The target is an Immunity 53 family protein from Fibrella, or possibly one domain of it. The site lies mostly on its strands and neighboring loops, where aromatic and aliphatic side chains sit among polar ones. Our binder is a nanobody, numbered sequentially along its chain. All structures and changes in binding here are computed, and none is measured.

Target sequence: MNELQSTLQWISDWFKVNCDGDWEHENQIMIQTISNPGWLLTVDLSDTTLENIEREETFDNSETDWYFYTISEKKFTGSGDLSKLPSLLYAFQENALLSQE

Starting nanobody: QVQLQESGGGLVQAGGSLRLSCAASGSIHTLFEMGWYRQAPGKLRELVAAIFVIGLPIYADSVKGRFTISRDNAKNTVYLQMNSLKAEDTAVYYCNAVDIGKNTVDEYWGQGTQVTVSS

The two are predicted to dock like this:
């Protein structure tokens, strides 16, 4: 299983661990494009180990090679150029793993 | 709903400057991104510049070094300072915003403002 496949499986398992019969109806993982063009990844973090985290990271190498994310107000919000969806997913996973320590 | 109102367009001679403004109003949650796009007759609409809520700007190659995007979060307003204007910059300029709510991500567009650069 390659790194991306492992991360997607991990994210699925993370979501499942947070399900309690109510949480999954009010909390979502959303992936969509925005007009820049770019990716937007949002993850609702209420009642998870990430809900009180405040973090911001920027990875800006050029006008066509960039991504960033924030964790604030119980939400992970990340954006990047069209090649950066895996990077956003890895960033979410890394923060979630650290929050479990 | 969010409404976007552009201002600052007009006629200017090549080498001149203009400053565009776009104010957002309405039911705003988090203006994650605000930006400017342009469309010349017979051409596709293209990104000019965008600025994210964290202050990170991105620019099209054709405007780098000549245009500067900025935002005033207190006024929910984005600005485009356009210097060293060229005939090729003639277009309708559209404001764009991405608003992120609890379970929503919505994009909005302004009506557009004409910029005409005479030689």
């Amino acid at each position: 299983m390659n790194e991306l496949q492992s991360t997607l499986q991990w994210i699925s398992d993370w979501f499942k661990v947070n399900c309690d019969g109510d949480w999954e109806h009010e909390n979502q993982i959303m992936i969509q494009t925005i007009s820049n063009p770019g990716w937007l990844l949002t993850v609702d973090l209420s009642d998870t180990t990430l809900e009180n985290i405040e973090r911001e990271e920027t990875f800006d190498n050029s006008e066509t090679d960039w991504y960033f994310y924030t964790i604030s107000e119980k939400k992970f919000t990340g954006s990047g150029d069209l090649s950066k969806l895996p990077s956003l997913l890895y960033a979410f996973q890394e923060n979630a793993l650290l929050s479990q320590e | 709903q969010v409404q976007l109102q552009e201002s600052g367009g007009g006629l200017v001679q090549a080498g001149g400057s203009l400053r565009l403004s776009c104010a957002a109003s309405g039911s705003i949650h988090t203006l994650f991104e605000m930006g400017w796009y342009r469309q010349a007759p017979g051409k596709l609409r293209e990104l000019v510049a965008a600025i994210f809520v964290i202050g990170l700007p991105i620019y099209a190659d054709s405007v780098k070094g000549r245009f500067t995007i900025s935002r005033d979060n207190a006024k929910n307003t984005v600005y485009l300072q356009m210097n060293s204007l060229k005939a090729e910059d003639t277009a309708v300029y559209y404001c764009n915003a991405v608003d992120i709510g609890k379970n929503t991500v919505d994009e909005y567009w302004g009506q557009g403002t004409q910029v005409t650069v005479s030689s």

Our first candidate combines Ala50Val, Phe52Ile and Ile100Tyr. In the nanobody's CDR2, Ala50 grazes target Asn36 and Phe52 rests on target Trp66 and Phe68; in CDR3, Ile100 meets target Leu40. How does predicted affinity change? It falls sharply, and no reliable pose emerges. With three simultaneous mutations, we cannot single out a cause.

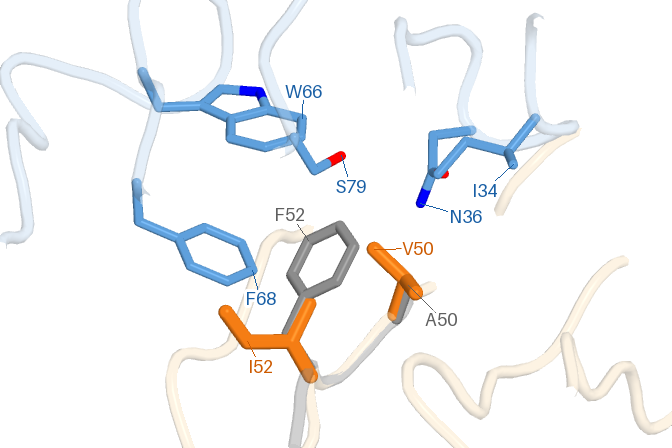
Phe52Ile and Ala50Val, overlaid on the earlier pose near target Asn36, Trp66 and Phe68, with old side chains gray, new ones orange and target residues blue. Each close-up shows one of several predicted models, with close polar atoms joined by dashes; the text follows the consensus of the predictions, so the two can differ.

Now pair Phe52Ile with Ile54Gln and Glu107Tyr. Besides Phe52's aromatic contacts, this involves CDR2's Ile54, against target Glu56 and Phe68, and CDR3's Glu107, hydrogen-bonded to target Ser35. Would you say the binder attaches better? No, it is predicted to attach far less well, again without a dependable pose. Both candidates share Phe52Ile, a suspect but not yet a proven cause.

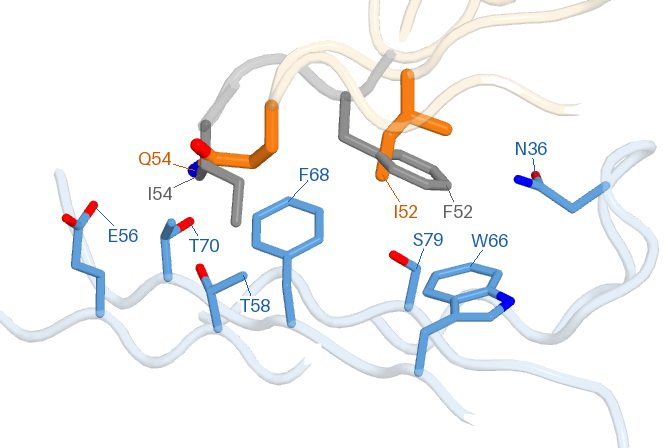
Phe52Ile and Ile54Gln near target Glu56, Trp66 and Phe68.

Consider Phe32Tyr with Leu56Phe. CDR1's Phe32 lies against target Leu40, Phe68, Thr77 and Ser79, and CDR2's Leu56 against target Thr58, Asp60 and Phe68. Does this candidate hold on more tightly? Seemingly yes, in the model, and it becomes the current lead. Both positions keep their contacts, while Tyr32 adds a hydrogen bond to target Ser79 and Phe56 reaches target Trp66. Binder Phe52 also gains target Ile34 and Ser79, although CDR3 loses two backbone hydrogen bonds to target Lys75. The new hydroxyl, the new ring or both may be responsible.

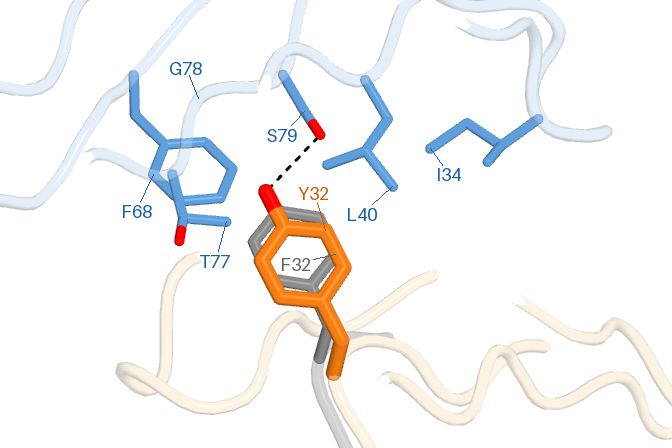
Phe32Tyr near target Leu40, Phe68, Thr77 and Ser79.

What does Phe52Ile do alone, given that Phe52 now touches target Ile34, Trp66, Phe68 and Ser79? It greatly reduces predicted affinity. Ile52 retains only Phe68, and binder residues 54 and 56 each lose an aromatic partner. Being hydrophobic is apparently not enough: a broad, flat ring probably spans this patch as a branched chain cannot.

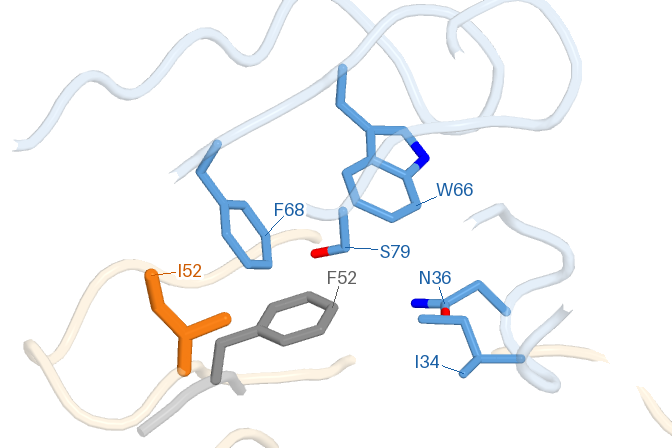
Phe52Ile near target Ile34, Trp66, Phe68 and Ser79.

CDR3's Val105 sits against target Gln32 and Leu40. Is the binder improved by Val105Leu? It appears not; predicted binding worsens. Leu105 keeps Gln32 but loses Leu40, and binder Val98 leaves target Ile34. The longer side chain may nudge the loop out of place.

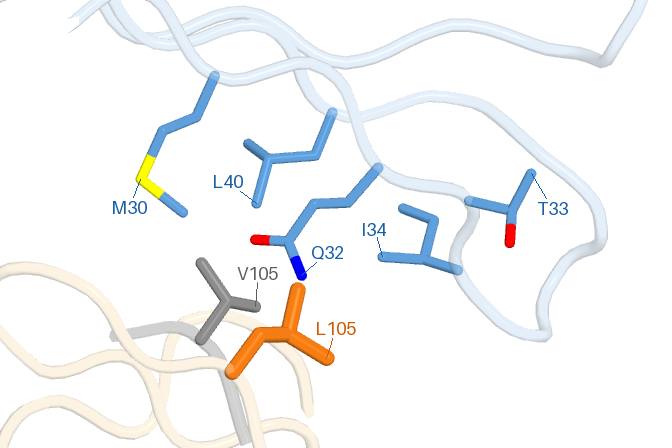
Val105Leu near target Gln32, Ile34 and Leu40.

Take Tyr32Ser with Glu33Gly, both in CDR1. Tyr32 covers target Leu40, Phe68, Thr77 and Ser79, and Glu33 hydrogen-bonds to target Asn36. What happens to predicted affinity? It drops steeply, with no trustworthy pose. Losing a ring and a hydrogen-bonding side chain together plausibly leaves this loop little to hold with.

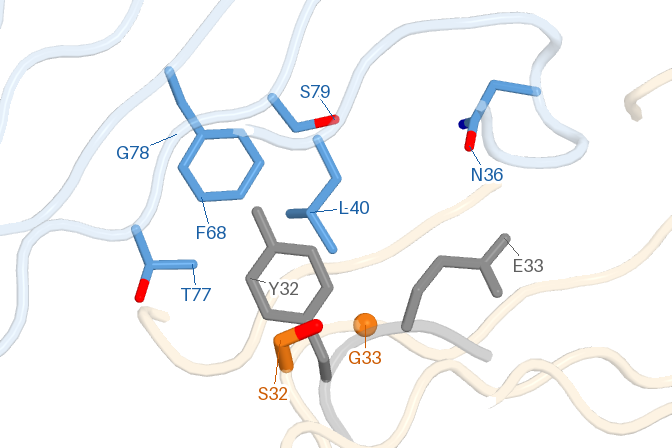
Tyr32Ser and Glu33Gly near target Asn36, Leu40 and Ser79.

Suppose those same contacts are handed to larger replacements, through Tyr32Lys and Glu33His. Does the binder attach better than the current lead? No, the prediction is far worse, and the pose is uncertain. Lysine would bring charge to a partly greasy patch, but we cannot separate its effect from histidine's.

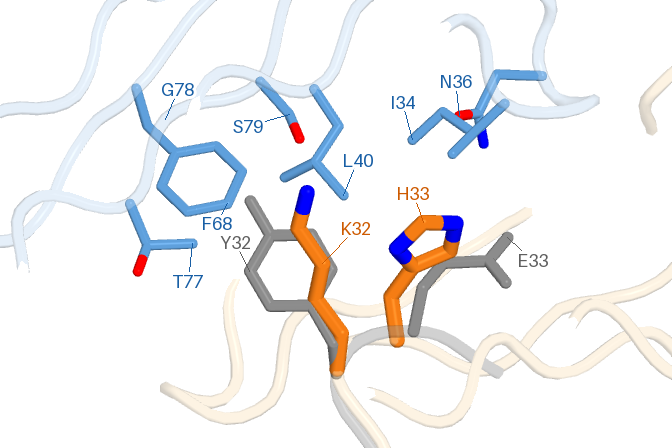
Tyr32Lys and Glu33His, overlaid on the earlier pose near target Asn36, Leu40 and Phe68.

Binder Glu107 touches target Ser35 and hydrogen-bonds to both its side chain and backbone. Does Glu107Arg give a tighter hold? Seemingly not; the modelled grip loosens. Arg107 bonds to the backbone of target Thr33 instead, and binder Val98 loses target Ile34. Giving up Ser35 looks like a poor trade.

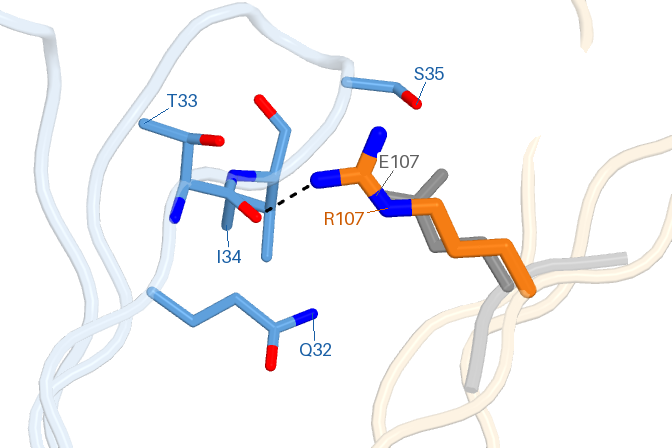
Glu107Arg near target Thr33, Ile34 and Ser35.

Next come Phe52His, at the ring contacting target Trp66 and Phe68, and Val105Thr, beside target Gln32 and Leu40. What do they do to affinity? They reduce it severely in the prediction, leaving no credible pose. Each roughly preserves shape while adding polarity, which suggests that at least one position needs its nonpolar character.

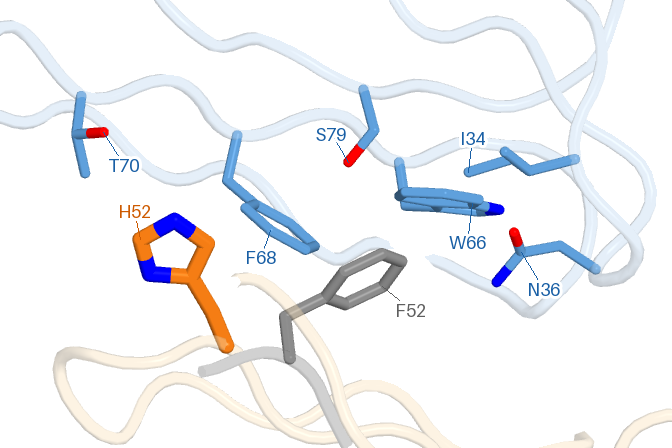
Phe52His near target Ile34, Trp66 and Phe68.

Binder Phe56 spans target Thr58, Asp60, Trp66 and Phe68, while CDR3's Asn96 brushes target Ser35 and Glu107 bonds to it. Do Phe56Thr, Asn96Tyr and Glu107Leu together improve matters? It appears not; predicted binding is much worse, and the model cannot settle on a pose. The lost ring, the lost hydrogen bonds and the added bulk could all contribute.

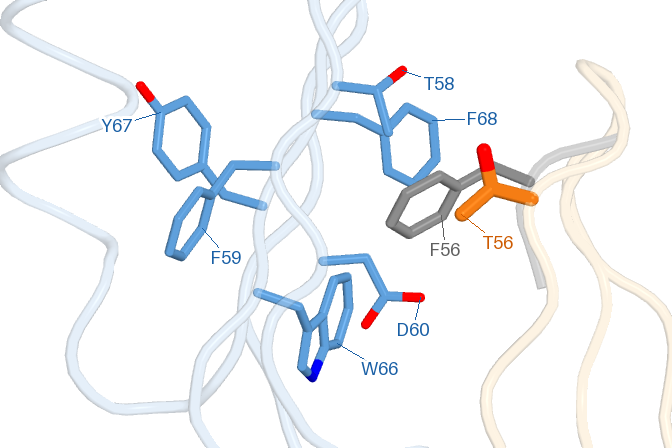
Phe56Thr near target Thr58, Asp60, Trp66 and Phe68.

Now try Leu31Ile, Ile58Leu and Val98Leu. CDR1's Leu31 has no stable target contact, CDR2's Ile58 meets target Asn36 and Trp66, and CDR3's Val98 meets target Ile34. Which way does predicted affinity move? It rises, and all three enter the current lead. The new residues have the same partners as the old, and binder Glu107 even loses its bond to the target backbone, so the contacts do not explain the gain.

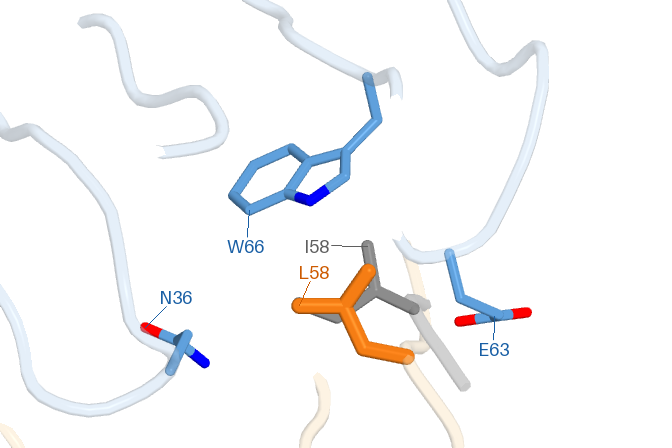
Ile58Leu near target Asn36, Glu63 and Trp66.

CDR2's Tyr59 makes a backbone hydrogen bond to target Glu63, and binder Leu98 touches target Ile34. After Tyr59Arg and Leu98Ser, is attachment better? No, it is predicted to weaken. Arg59 only skims Glu63, Ser98 has no lasting contact, and binder Ile100 loses target Leu40. An opposite charge nearby does not guarantee a salt bridge, though either mutation could account for the decline.

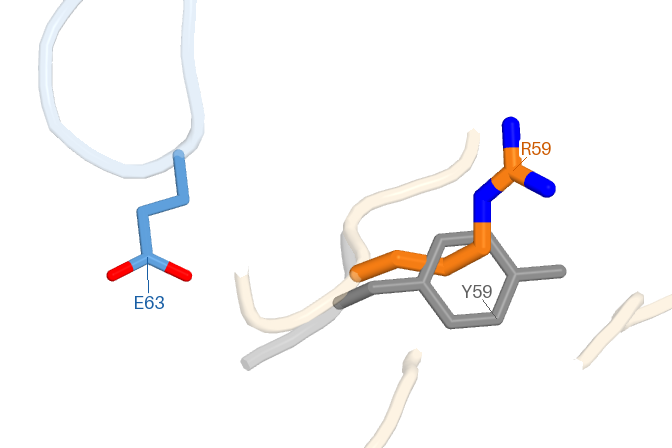
Tyr59Arg near target Glu63.

Binder Ile100 rests on target Leu40. Does the Ile100Leu candidate grip more tightly? Seemingly not; its predicted grip stays similar, and we keep isoleucine. Leu100 lightly touches target Met30, Leu40 and Thr77, perhaps exchanging one firm contact for several faint ones.

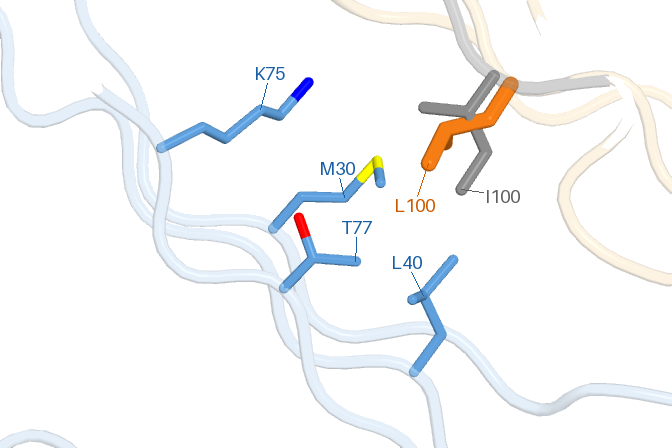
Ile100Leu near target Met30, Leu40 and Thr77.

In the current lead, Glu107 hydrogen-bonds to the side chain of target Ser35. What does Glu107Tyr do by itself? It raises predicted affinity and is carried forward. Tyr107 lies against target Ile34 and Ser35 and bonds to the Ser35 backbone, while framework Tyr37 of the binder gains a bond to Ser35 and loses one to target Asn36. Tyrosine probably suits this spot by offering both nonpolar surface and a hydrogen bond. Notice that the second candidate contained this mutation too: a combination can hide a useful change.

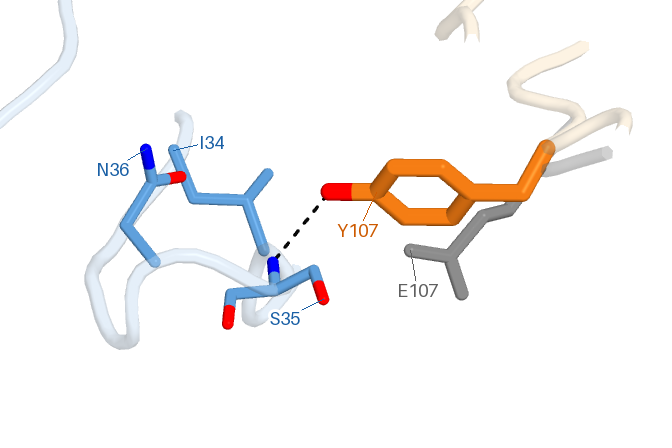
Glu107Tyr near target Ile34, Ser35 and Asn36.

Return to binder Tyr32, which covers target Leu40, Phe68 and Thr77 and bonds to target Ser79. Is Tyr32Asn an improvement? It appears not; predicted binding deteriorates badly. Asn32 only grazes Leu40, Thr77 and Ser79. Since phenylalanine also covered this patch, the missing ring is the likely problem.

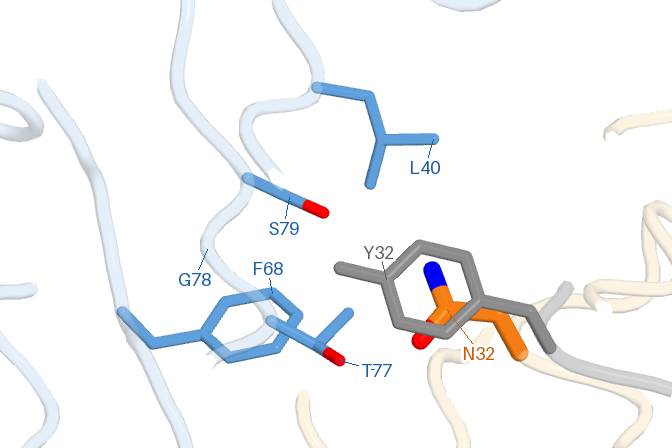
Tyr32Asn near target Leu40, Phe68, Thr77 and Ser79.

How does predicted affinity respond to Phe56Asn, replacing the ring on target Thr58, Asp60, Trp66 and Phe68? It falls a long way. Asn56 keeps only Phe68, and binder Phe52 loses target Ile34 and Ser79. A large nonpolar residue here may both cover the target and support its CDR2 neighbor.

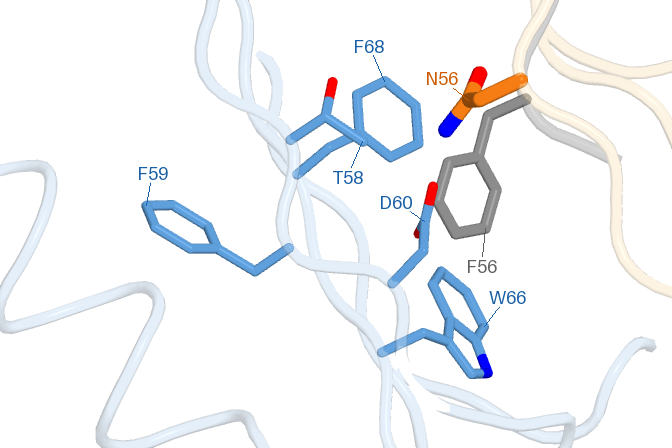
Phe56Asn near target Thr58, Asp60, Trp66 and Phe68.

Combine Tyr32Ala, Asn96Leu and Tyr107Asn. Tyr32 occupies the patch around target Leu40 and Ser79, Asn96 skims target Ser35, and Tyr107 engages target Ile34 and Ser35. Does this candidate attach better? No, far less well, according to the model. Ala32 and Asn107 make no persistent contact, and Leu96 still only skims Ser35. Removing two rings probably explains the loss, in unknown proportions.

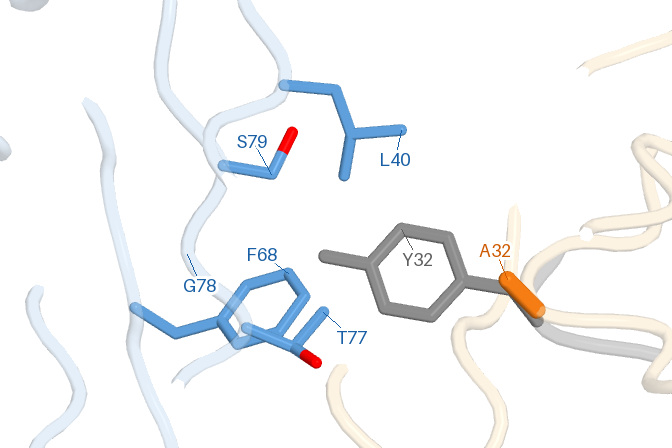
Tyr32Ala near target Leu40, Phe68, Thr77 and Ser79.

Binder Ile54 nestles against target Glu56 and Phe68. Does Ile54Tyr tighten the hold? Seemingly not; the predicted grip loosens greatly. Tyr54 instead touches target Thr70 and hydrogen-bonds to target Ser72, while binder Phe52 loses target Ile34 and Ser79 and Phe56 loses target Trp66. The extra bulk seems to displace its neighbors, costing more than the new bond returns.

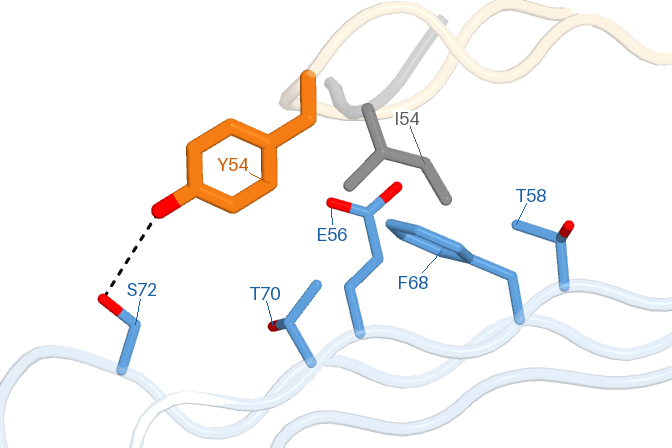
Ile54Tyr near target Glu56, Phe68, Thr70 and Ser72.

The best design therefore carries Leu31Ile, Phe32Tyr, Leu56Phe, Ile58Leu, Val98Leu and Glu107Tyr. It is predicted to bind far better than the start, with a confidently modelled interface.

Its sequence: QVQLQESGGGLVQAGGSLRLSCAASGSIHTIYEMGWYRQAPGKLRELVAAIFVIGFPLYADSVKGRFTISRDNAKNTVYLQMNSLKAEDTAVYYCNALDIGKNTVDYYWGQGTQVTVSS

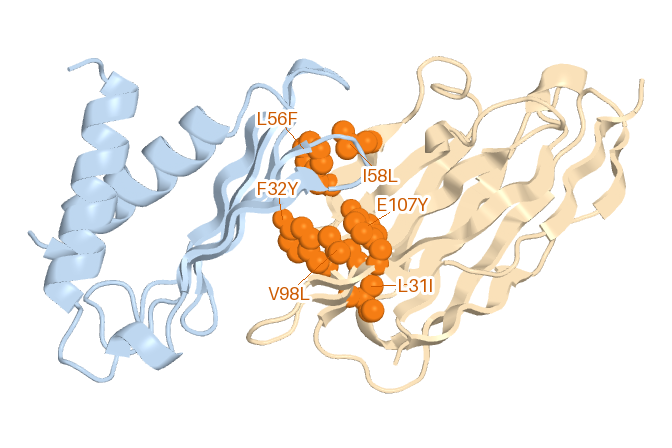
The final complex, with the target pale blue, the binder pale orange and side chains that differ from the start as orange spheres.

So what does this target want? The predictions favor nonpolar coverage of its Trp66, Phe68, Leu40 and Ile34. On the binder, that means tyrosine at 32, also bonding to target Ser79, phenylalanine at 52 and 56, and tyrosine at 107 against target Ile34 and Ser35. Around these rings they favor aliphatic residues: isoleucine at 54, valine at 105, isoleucine or leucine at 100, and leucines at 58 and 98, which were only tested in combination. Binder Glu33 and Tyr37 supply hydrogen bonds to target Asn36 and Ser35, and binder Lys64 and Lys102 form salt bridges with target Glu63 and Asp44, though none of these was tested alone. The predictions argue against small polar residues at 32 and 56, losing the ring at 52, arginine at 107, and extra bulk at 54 or 105.